The starting design was a 126-residue nanobody (VHH), modelled with all three of its CDR loops against a patch of strands and loops on a DUF6520 family protein from Elizabethkingia. All structures and binding outcomes described here were computed, and none was measured in an assay.

Target sequence: MILPAAIMLAAVGGAFATQMSKTTLILEDGAYFDSAVEECIKPSPEVKCQPDPTSTSCTWFDGTTTHNLKRYVNQTECGIQLFKPE

Starting design: DVQLVESGGGLVQAGGSLRVSCAASGRTSSTRIMGWFRQAPGKEREFVAAIRWLLGRTYYADSVKGRFTISRDSAKNTVYLQMNSLKPEDTAVYYCAASLKADKRWIRLPDFYDYWGQGTQVTVSS

The predicted pose of the binder on its target:
Amino acid sequence: MILPAAIMLAAVGGAFATQMSKTTLILEDGAYFDSAVEECIKPSPEVKCQPDPTSTSCTWFDGTTTHNLKRYVNQTECGIQLFKPE
Amino acid sequence: DVQLVESGGGLVQAGGSLRVSCAASGRTSSTRIMGWFRQAPGKEREFVAAIRWLLGRTYYADSVKGRFTISRDSAKNTVYLQMNSLKPEDTAVYYCAASLKADKRWIRLPDFYDYWGQGTQVTVSS
Repeated sequence: MILPAAIMLAAVGGAFATQMSKTTLILEDGAYFDSAVEECIKPSPEVKCQPDPTSTSCTWFDGTTTHNLKRYVNQTECGIQLFKPE
Repeated sequence: DVQLVESGGGLVQAGGSLRVSCAASGRTSSTRIMGWFRQAPGKEREFVAAIRWLLGRTYYADSVKGRFTISRDSAKNTVYLQMNSLKPEDTAVYYCAASLKADKRWIRLPDFYDYWGQGTQVTVSS
């Protein structure tokens, strides 16, 4: 559904909207690897990111460089890329 | 969750040396950064030095660089501040602090630190 043309035109639209609105958002604190100190760093204050892909990467500007934020795994390891909620 | 106890303060003449220590206990495994601050009467608490726990990267206030050395003994959960070439201006209560956060941009700010010791007095006479 659309019915062929009517994504938003159904005489009763509730079922479609209900199915699409039930997303549970799980956020985590993003991190980046700082090669100068050889550690995985969470910014302070924290930047909330999600692992489920969206059209927007989770990023953070440190005043000089924009970092793509990743999952914090441990003090020496960052993990998968993270995303901003839509 | 983390307790910090400073020791080693005292009276020393200008030009002398002194080492203060900070023993950490409790849930120390999550500590990322430890630091020293100092406070003279009537003044705000001032950053002195910090050390990253994992690999030992150090940071110093400009006023103490070249004279003070921060170090750690990870087996004893203890951080040290070796103070050389002491001046009357170094007179203060020296506080140990610990942070669970790793962001180096805020390492010089007291609000970055989650746990504090009671302080140890250092007095430098002329």

Residues are numbered sequentially along each chain, without an antibody numbering scheme. The binder's R32, in CDR1, and R52, in CDR2, both formed salt bridges with target E39, while its L54 and L55 lay against target E39 and E38. In CDR3, A102 rested on target I41, K104 paired with target D34, and D103, R105 and W106 hydrogen-bonded to the backbone of target S44. Each trial mutated the binder and was compared with the parent sequence, meaning the best design up to that point.

The first trial, L55I/A102S/K104M, changed the residues that met target E38, I41 and D34, respectively. Predicted binding deteriorated relative to the parent sequence, and the variant could not be placed reliably on the target. Methionine cannot preserve a salt bridge, which may have mattered, but the effects of the three mutations could not be separated.

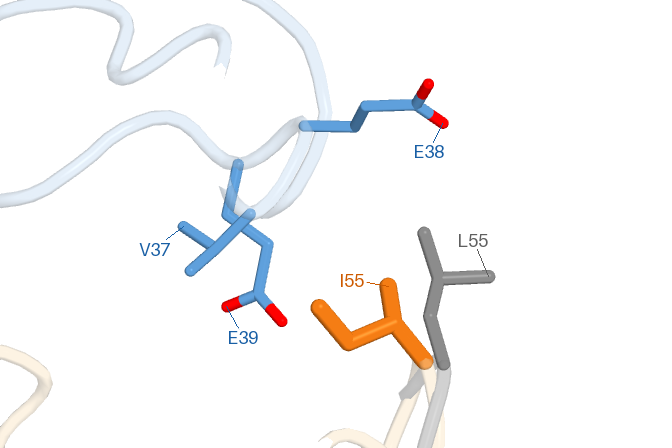
L55I overlaid on the parent's pose near target V37, E38 and E39, with the old side chain in gray, the new one in orange and target residues in blue. Only one of the repeated predictions is pictured each time, with dashes for its possible hydrogen bonds; the text goes by what most predictions agree on, which may be fewer bonds.

L54F put an aromatic ring in place of the CDR2 leucine that lay against target E39. What it produced was weaker predicted binding. No dependable binding geometry emerged, so a poor fit of the larger, more rigid side chain was only a possible explanation.

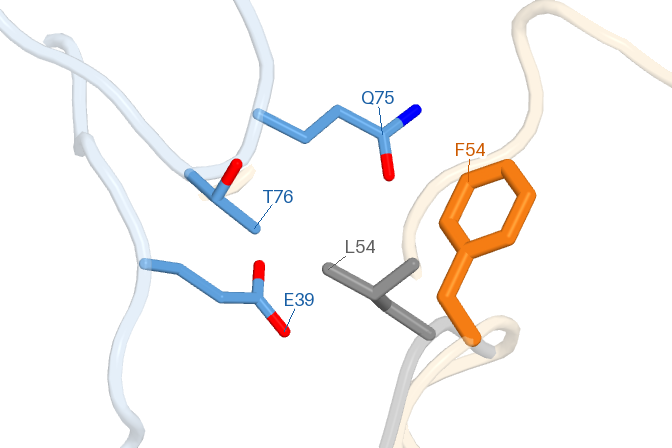
L54F overlaid on the parent's pose, with target E39, Q75 and T76.

R108E reversed the charge of a CDR3 residue that had no lasting contact with the target. With this mutation the binder was expected to bind more strongly, and it was carried forward. E108 made no stable contact either, but the binder's R32 gained a hydrogen bond to the backbone of target C40. The benefit was presumably indirect, perhaps arising through loop conformation or overall charge.

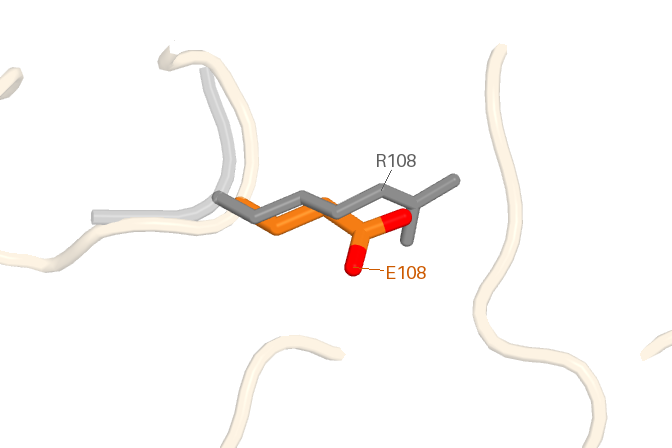
R108E, with no target residue near enough to be drawn.

S29D/R52G/R105E altered all three loops. S29 had only grazed target Q75, R52 had engaged target V37 and E39, and R105 had bonded to the backbone of target S44 while lying against target W60 and D62. The variant was predicted to underperform the parent sequence by a wide margin, and its position on the target was uncertain. Removing two arginines and adding two carboxylates probably suited this acidic surface poorly, although no single mutation could be blamed.

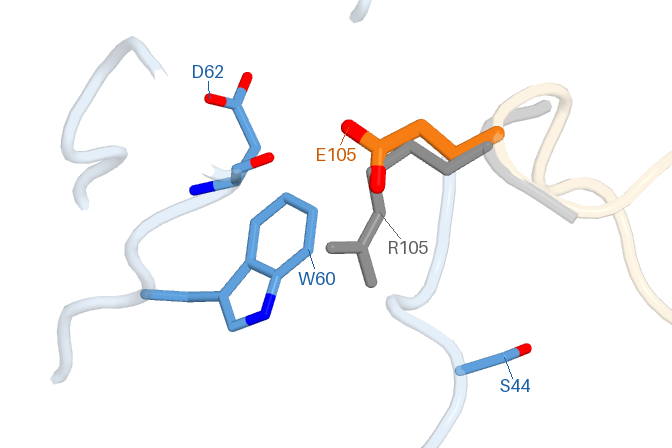
R105E superimposed on the parent's pose, with target S44, W60 and D62.

R32H replaced the CDR1 arginine that paired with target E39, hydrogen-bonded to target Y72 and the C40 backbone, and leaned on target Q75. In the model, the variant behaved as a severely compromised binder, with no well-defined placement. Histidine is shorter than arginine and mostly uncharged, and it probably could not sustain that network.

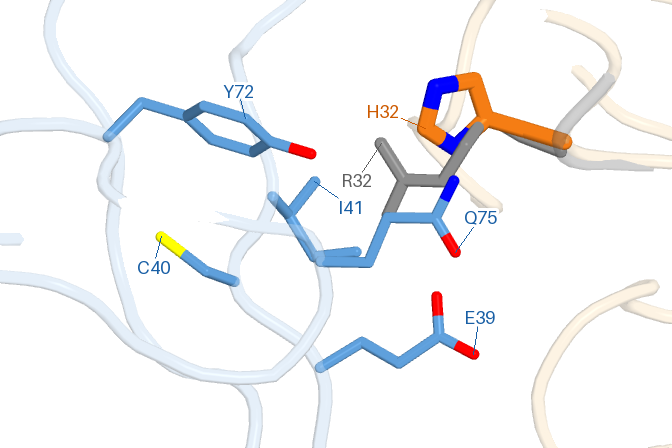
R32H among target E39, C40, I41, Y72 and Q75.

L55S shortened a CDR2 residue that by now only brushed target V37, E38 and E39. Predicted binding improved, and the variant became the parent sequence. S55 settled against target V37, the backbone of the binder's S29 gained a hydrogen bond to target Q75, and D103 regained contact with target P43, although K104 lost its salt bridge to target D34. A small polar side chain may have suited this acidic neighborhood better than a loosely seated leucine.

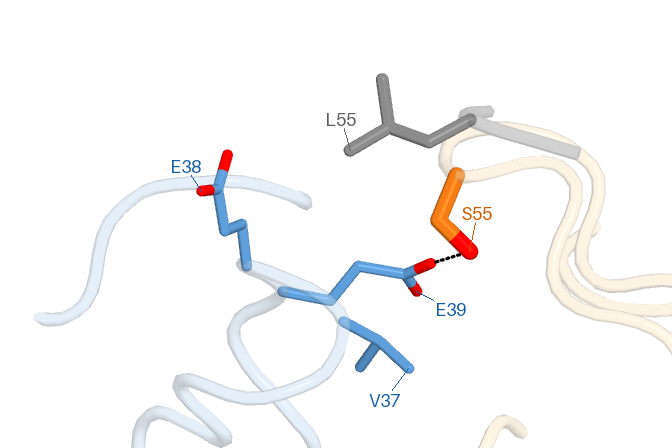
L55S beside target V37, E38 and E39.

S55P then exchanged that serine, resting on target V37, for proline. Computed binding fell far below that of the parent sequence, and no trustworthy arrangement of the complex was found. Proline lacks both a hydroxyl and a backbone NH, and its ring may have forced an unsuitable turn on CDR2.

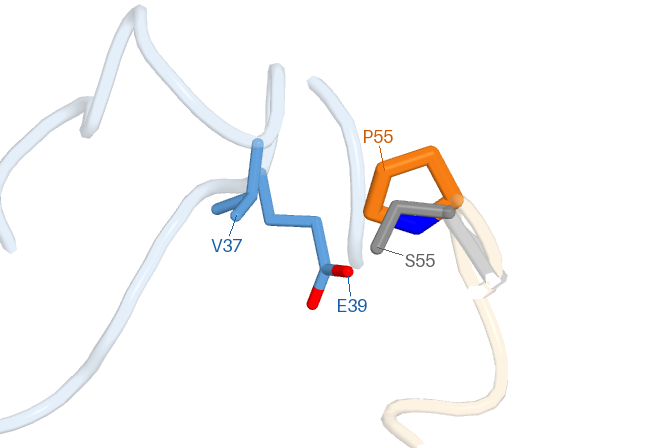
S55P overlaid on the parent's pose, with target V37 and E39.

R32N put a short, neutral amide in place of the arginine that reached target E39, C40, Y72 and Q75. The result was much weaker predicted binding, without a reliable placement. As with histidine, the likely cause was a loss of reach and charge for which nothing else in this sequence compensated.

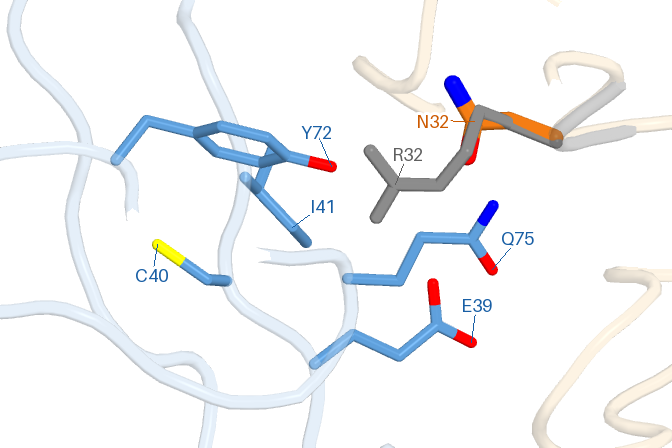
R32N superimposed on the parent's pose, with target E39, C40, I41, Y72 and Q75.

Y59L changed a CDR2 tyrosine that made only glancing contact with target V37. So mutated, the binder was expected to bind far less strongly. L59 had no persistent contact with the target, while the salt bridge between the binder's K104 and target D34 returned. These contacts did not explain so large a loss; the tyrosine may have supported the binder's own loop structure.

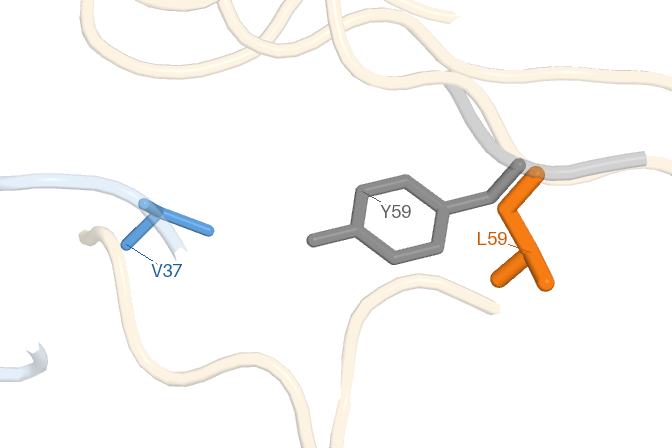
Y59L near target V37.

S55T added a methyl group to the serine lying against target V37 while preserving its hydroxyl. The variant was predicted to underperform the parent sequence badly, and its binding geometry was unresolved. Size alone was an unlikely cause, since the larger leucine had been accommodated. Branching at the beta carbon, immediately beside the backbone, may have been harder for this loop to accept.

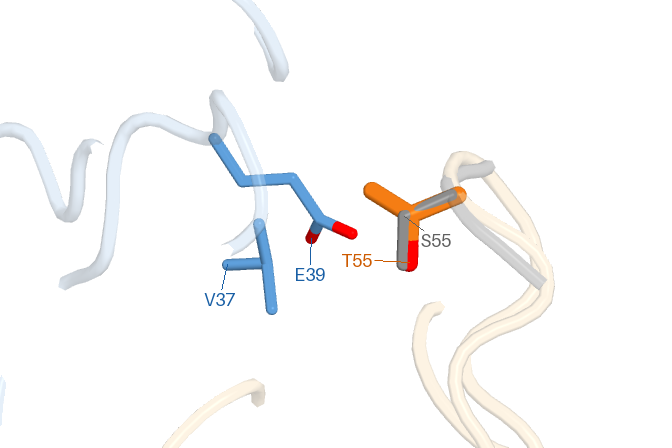
S55T overlaid on the parent's pose, with target V37 and E39.

R52W/K101N/W106S replaced the CDR2 arginine that engaged target V37 and E39, a CDR3 lysine that skimmed target S44, and the tryptophan that lay against that serine and bonded to its backbone. The variant behaved as a much poorer binder in the calculation and had no dependable placement. Losing either the salt bridge to target E39 or the tryptophan's contacts could have contributed, but the trial isolated neither.

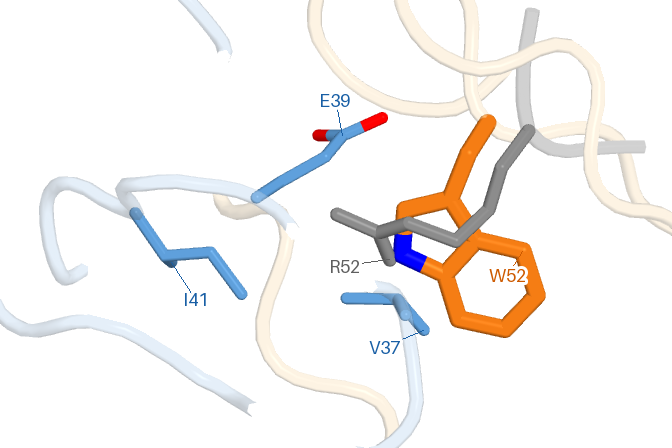
R52W with target V37, E39 and I41.

R32N/L54I/R57Y combined the CDR1 asparagine with two mutations in CDR2. In the parent sequence, R32 held target E39, C40, Y72 and Q75, L54 lay against target E39, Q75 and T76, and R57 rested on target V37. Predicted binding improved, and all three mutations were kept.

N32 hydrogen-bonded to target Q75, I54 sat against the same glutamine, and Y57 covered target A36 and V37. The binder's R52 added close contact with target E39 and I41, and S55 bonded to the backbone of target V37, while S29 lost its bond to target Q75 and A102 drew away from target I41. Because R32N alone had been so damaging, one or both CDR2 mutations evidently changed its context. An aromatic ring over the small hydrophobic patch was a plausible contributor, but Y57 was never tried separately.

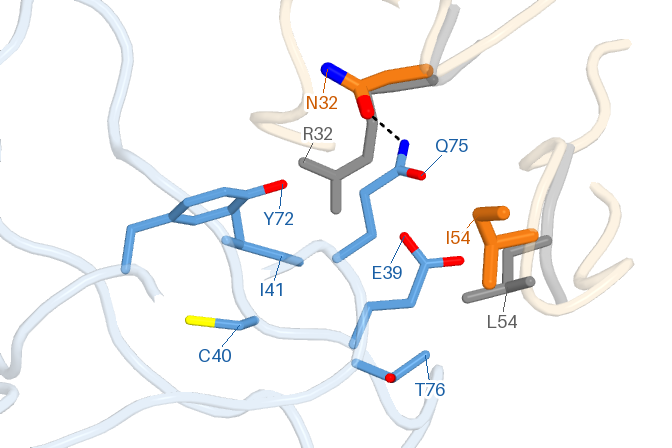
R32N and L54I with target E39, C40, I41, Y72, Q75 and T76.

R52H changed only the arginine that now lay across target V37, E39 and I41 and formed a salt bridge with the glutamate. It produced far weaker computed binding, and the complex was left poorly defined. With R32 gone, R52 was the remaining charged partner of target E39, and histidine probably lacked both the length and the charge to stand in for it.

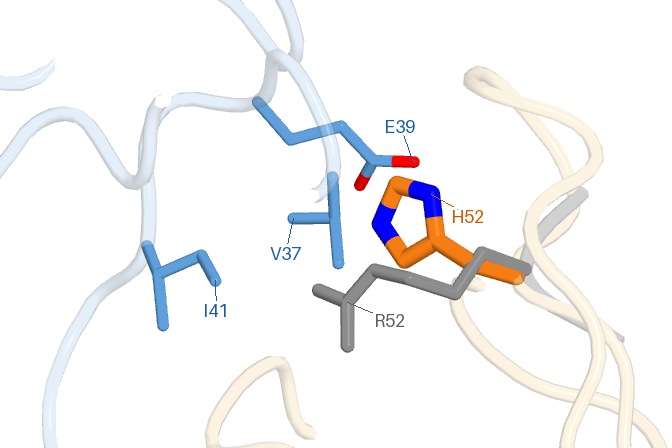
R52H superimposed on the parent's pose, with target V37, E39 and I41.

K104P replaced the CDR3 lysine, which in this parent sequence was again paired with target D34. The mutated binder was expected to bind more strongly, and the proline was carried forward. P104 gave up the salt bridge and lay against target I41. Nonpolar contact, perhaps together with a stiffer loop, appeared to be worth more than an ion pair that had come and gone between designs.

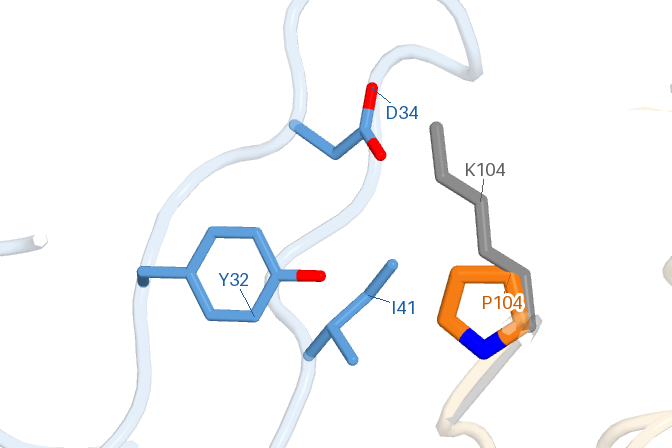
K104P with target Y32, D34 and I41.

A102S/D103L/W106Y altered CDR3 on both sides of the proline. A102 had lightly touched target I41, D103 had rested on target P43 and S44, and both D103 and W106 had bonded to the backbone of target S44. The variant was predicted to fall far short of the parent sequence.

S102 met target I41 and bonded to the backbone of target K42, and L103 spread over target I41, P43, S44 and W60. However, Y106 had no stable contact, P104 left target I41, and binder positions 103, 105 and 106 all lost their hydrogen bonds to target S44. The added contacts apparently could not make up for that network, whichever mutation had disrupted it.

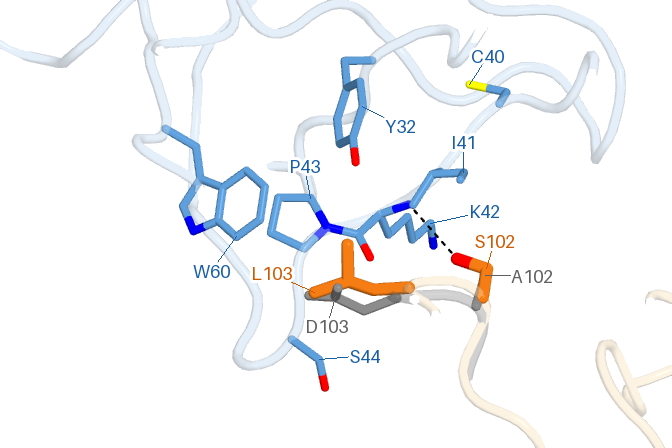
D103L and A102S with target Y32, C40, I41, K42, P43, S44 and W60.

S55P was tried again in the newer parent sequence, where the serine bonded to the backbone of target V37 and lay against target E39, bonding to it through both backbone and side chain. Predicted binding deteriorated sharply, and the variant had no reliable placement. Proline cannot donate hydrogen bonds as serine does, which probably added to any strain it imposed on the loop.

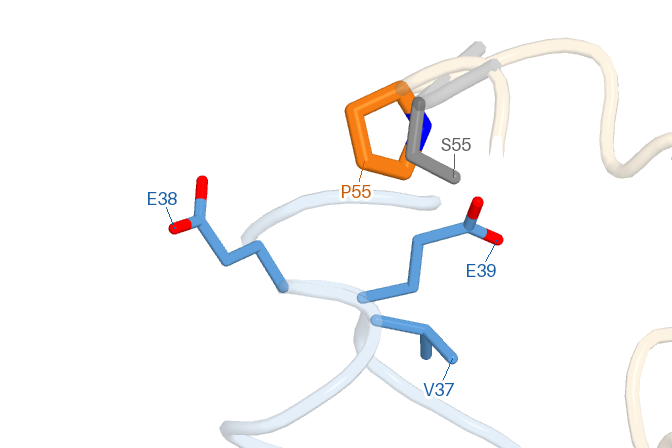
S55P overlaid on the parent's pose, with target V37, E38 and E39.

P104A replaced the CDR3 ring that rested on target I41 with a methyl side chain. The variant behaved as a greatly weakened binder in the model. A104 made no lasting contact, and the binder's W106 lost both its hydrogen bond and its close fit to target S44. This suggested that the benefit of proline went beyond removing lysine, and that its ring both contacted the target and held the neighboring loop in position.

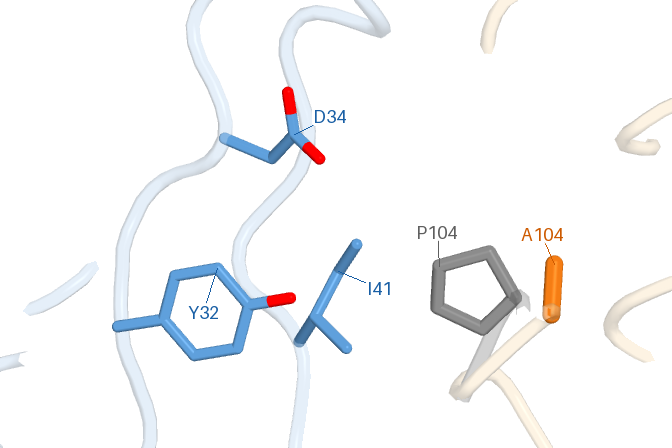
P104A with target Y32, D34 and I41.

The best design overall was the one obtained in the K104P trial, carrying R32N/L54I/L55S/R57Y/K104P/R108E. It was predicted to bind far better than the starting design, and its interface was modelled with confidence.

Final design: DVQLVESGGGLVQAGGSLRVSCAASGRTSSTNIMGWFRQAPGKEREFVAAIRWISGYTYYADSVKGRFTISRDSAKNTVYLQMNSLKPEDTAVYYCAASLKADPRWIELPDFYDYWGQGTQVTVSS

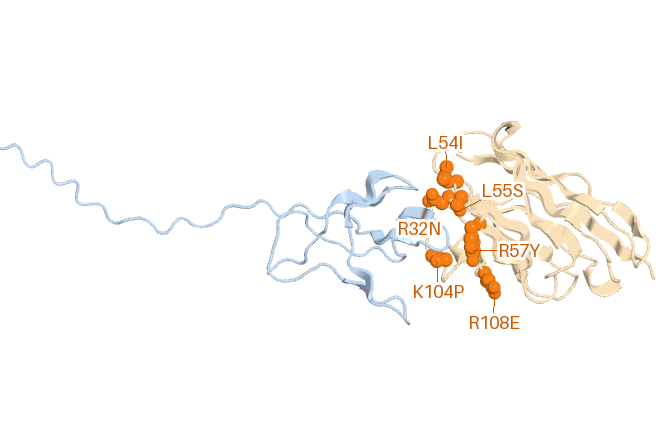
The whole final complex, with the target in pale blue, the binder in pale orange and the side chains that differ from the starting design as orange spheres.

Against this target, the predictions favored a binder that engaged the strand around target E39 with CDR2 and the loop at target S44 with CDR3. In CDR2, that meant a long, positively charged arginine at 52 and a small, hydrogen-bonding serine at 55. Tyrosine at 57 over target A36 and V37, with N32 and I54 at target Q75, was favored as a set, and Y59 was worth retaining despite its slight contact. In CDR3, the preferred arrangement had D103, R105 and W106 bonded to the backbone of target S44, with a rigid proline at 104 against target I41. Glutamate was preferred to arginine at binder position 108, away from the interface.

The predictions disfavored histidine at binder position 52, phenylalanine at 54, proline or threonine at 55, leucine at 59, alanine at 104, and shortening R32 without the accompanying CDR2 mutations. They also disfavored combinations that removed interface arginines while adding acidic residues, or that traded the hydrogen bonds to target S44 for broader hydrophobic contact.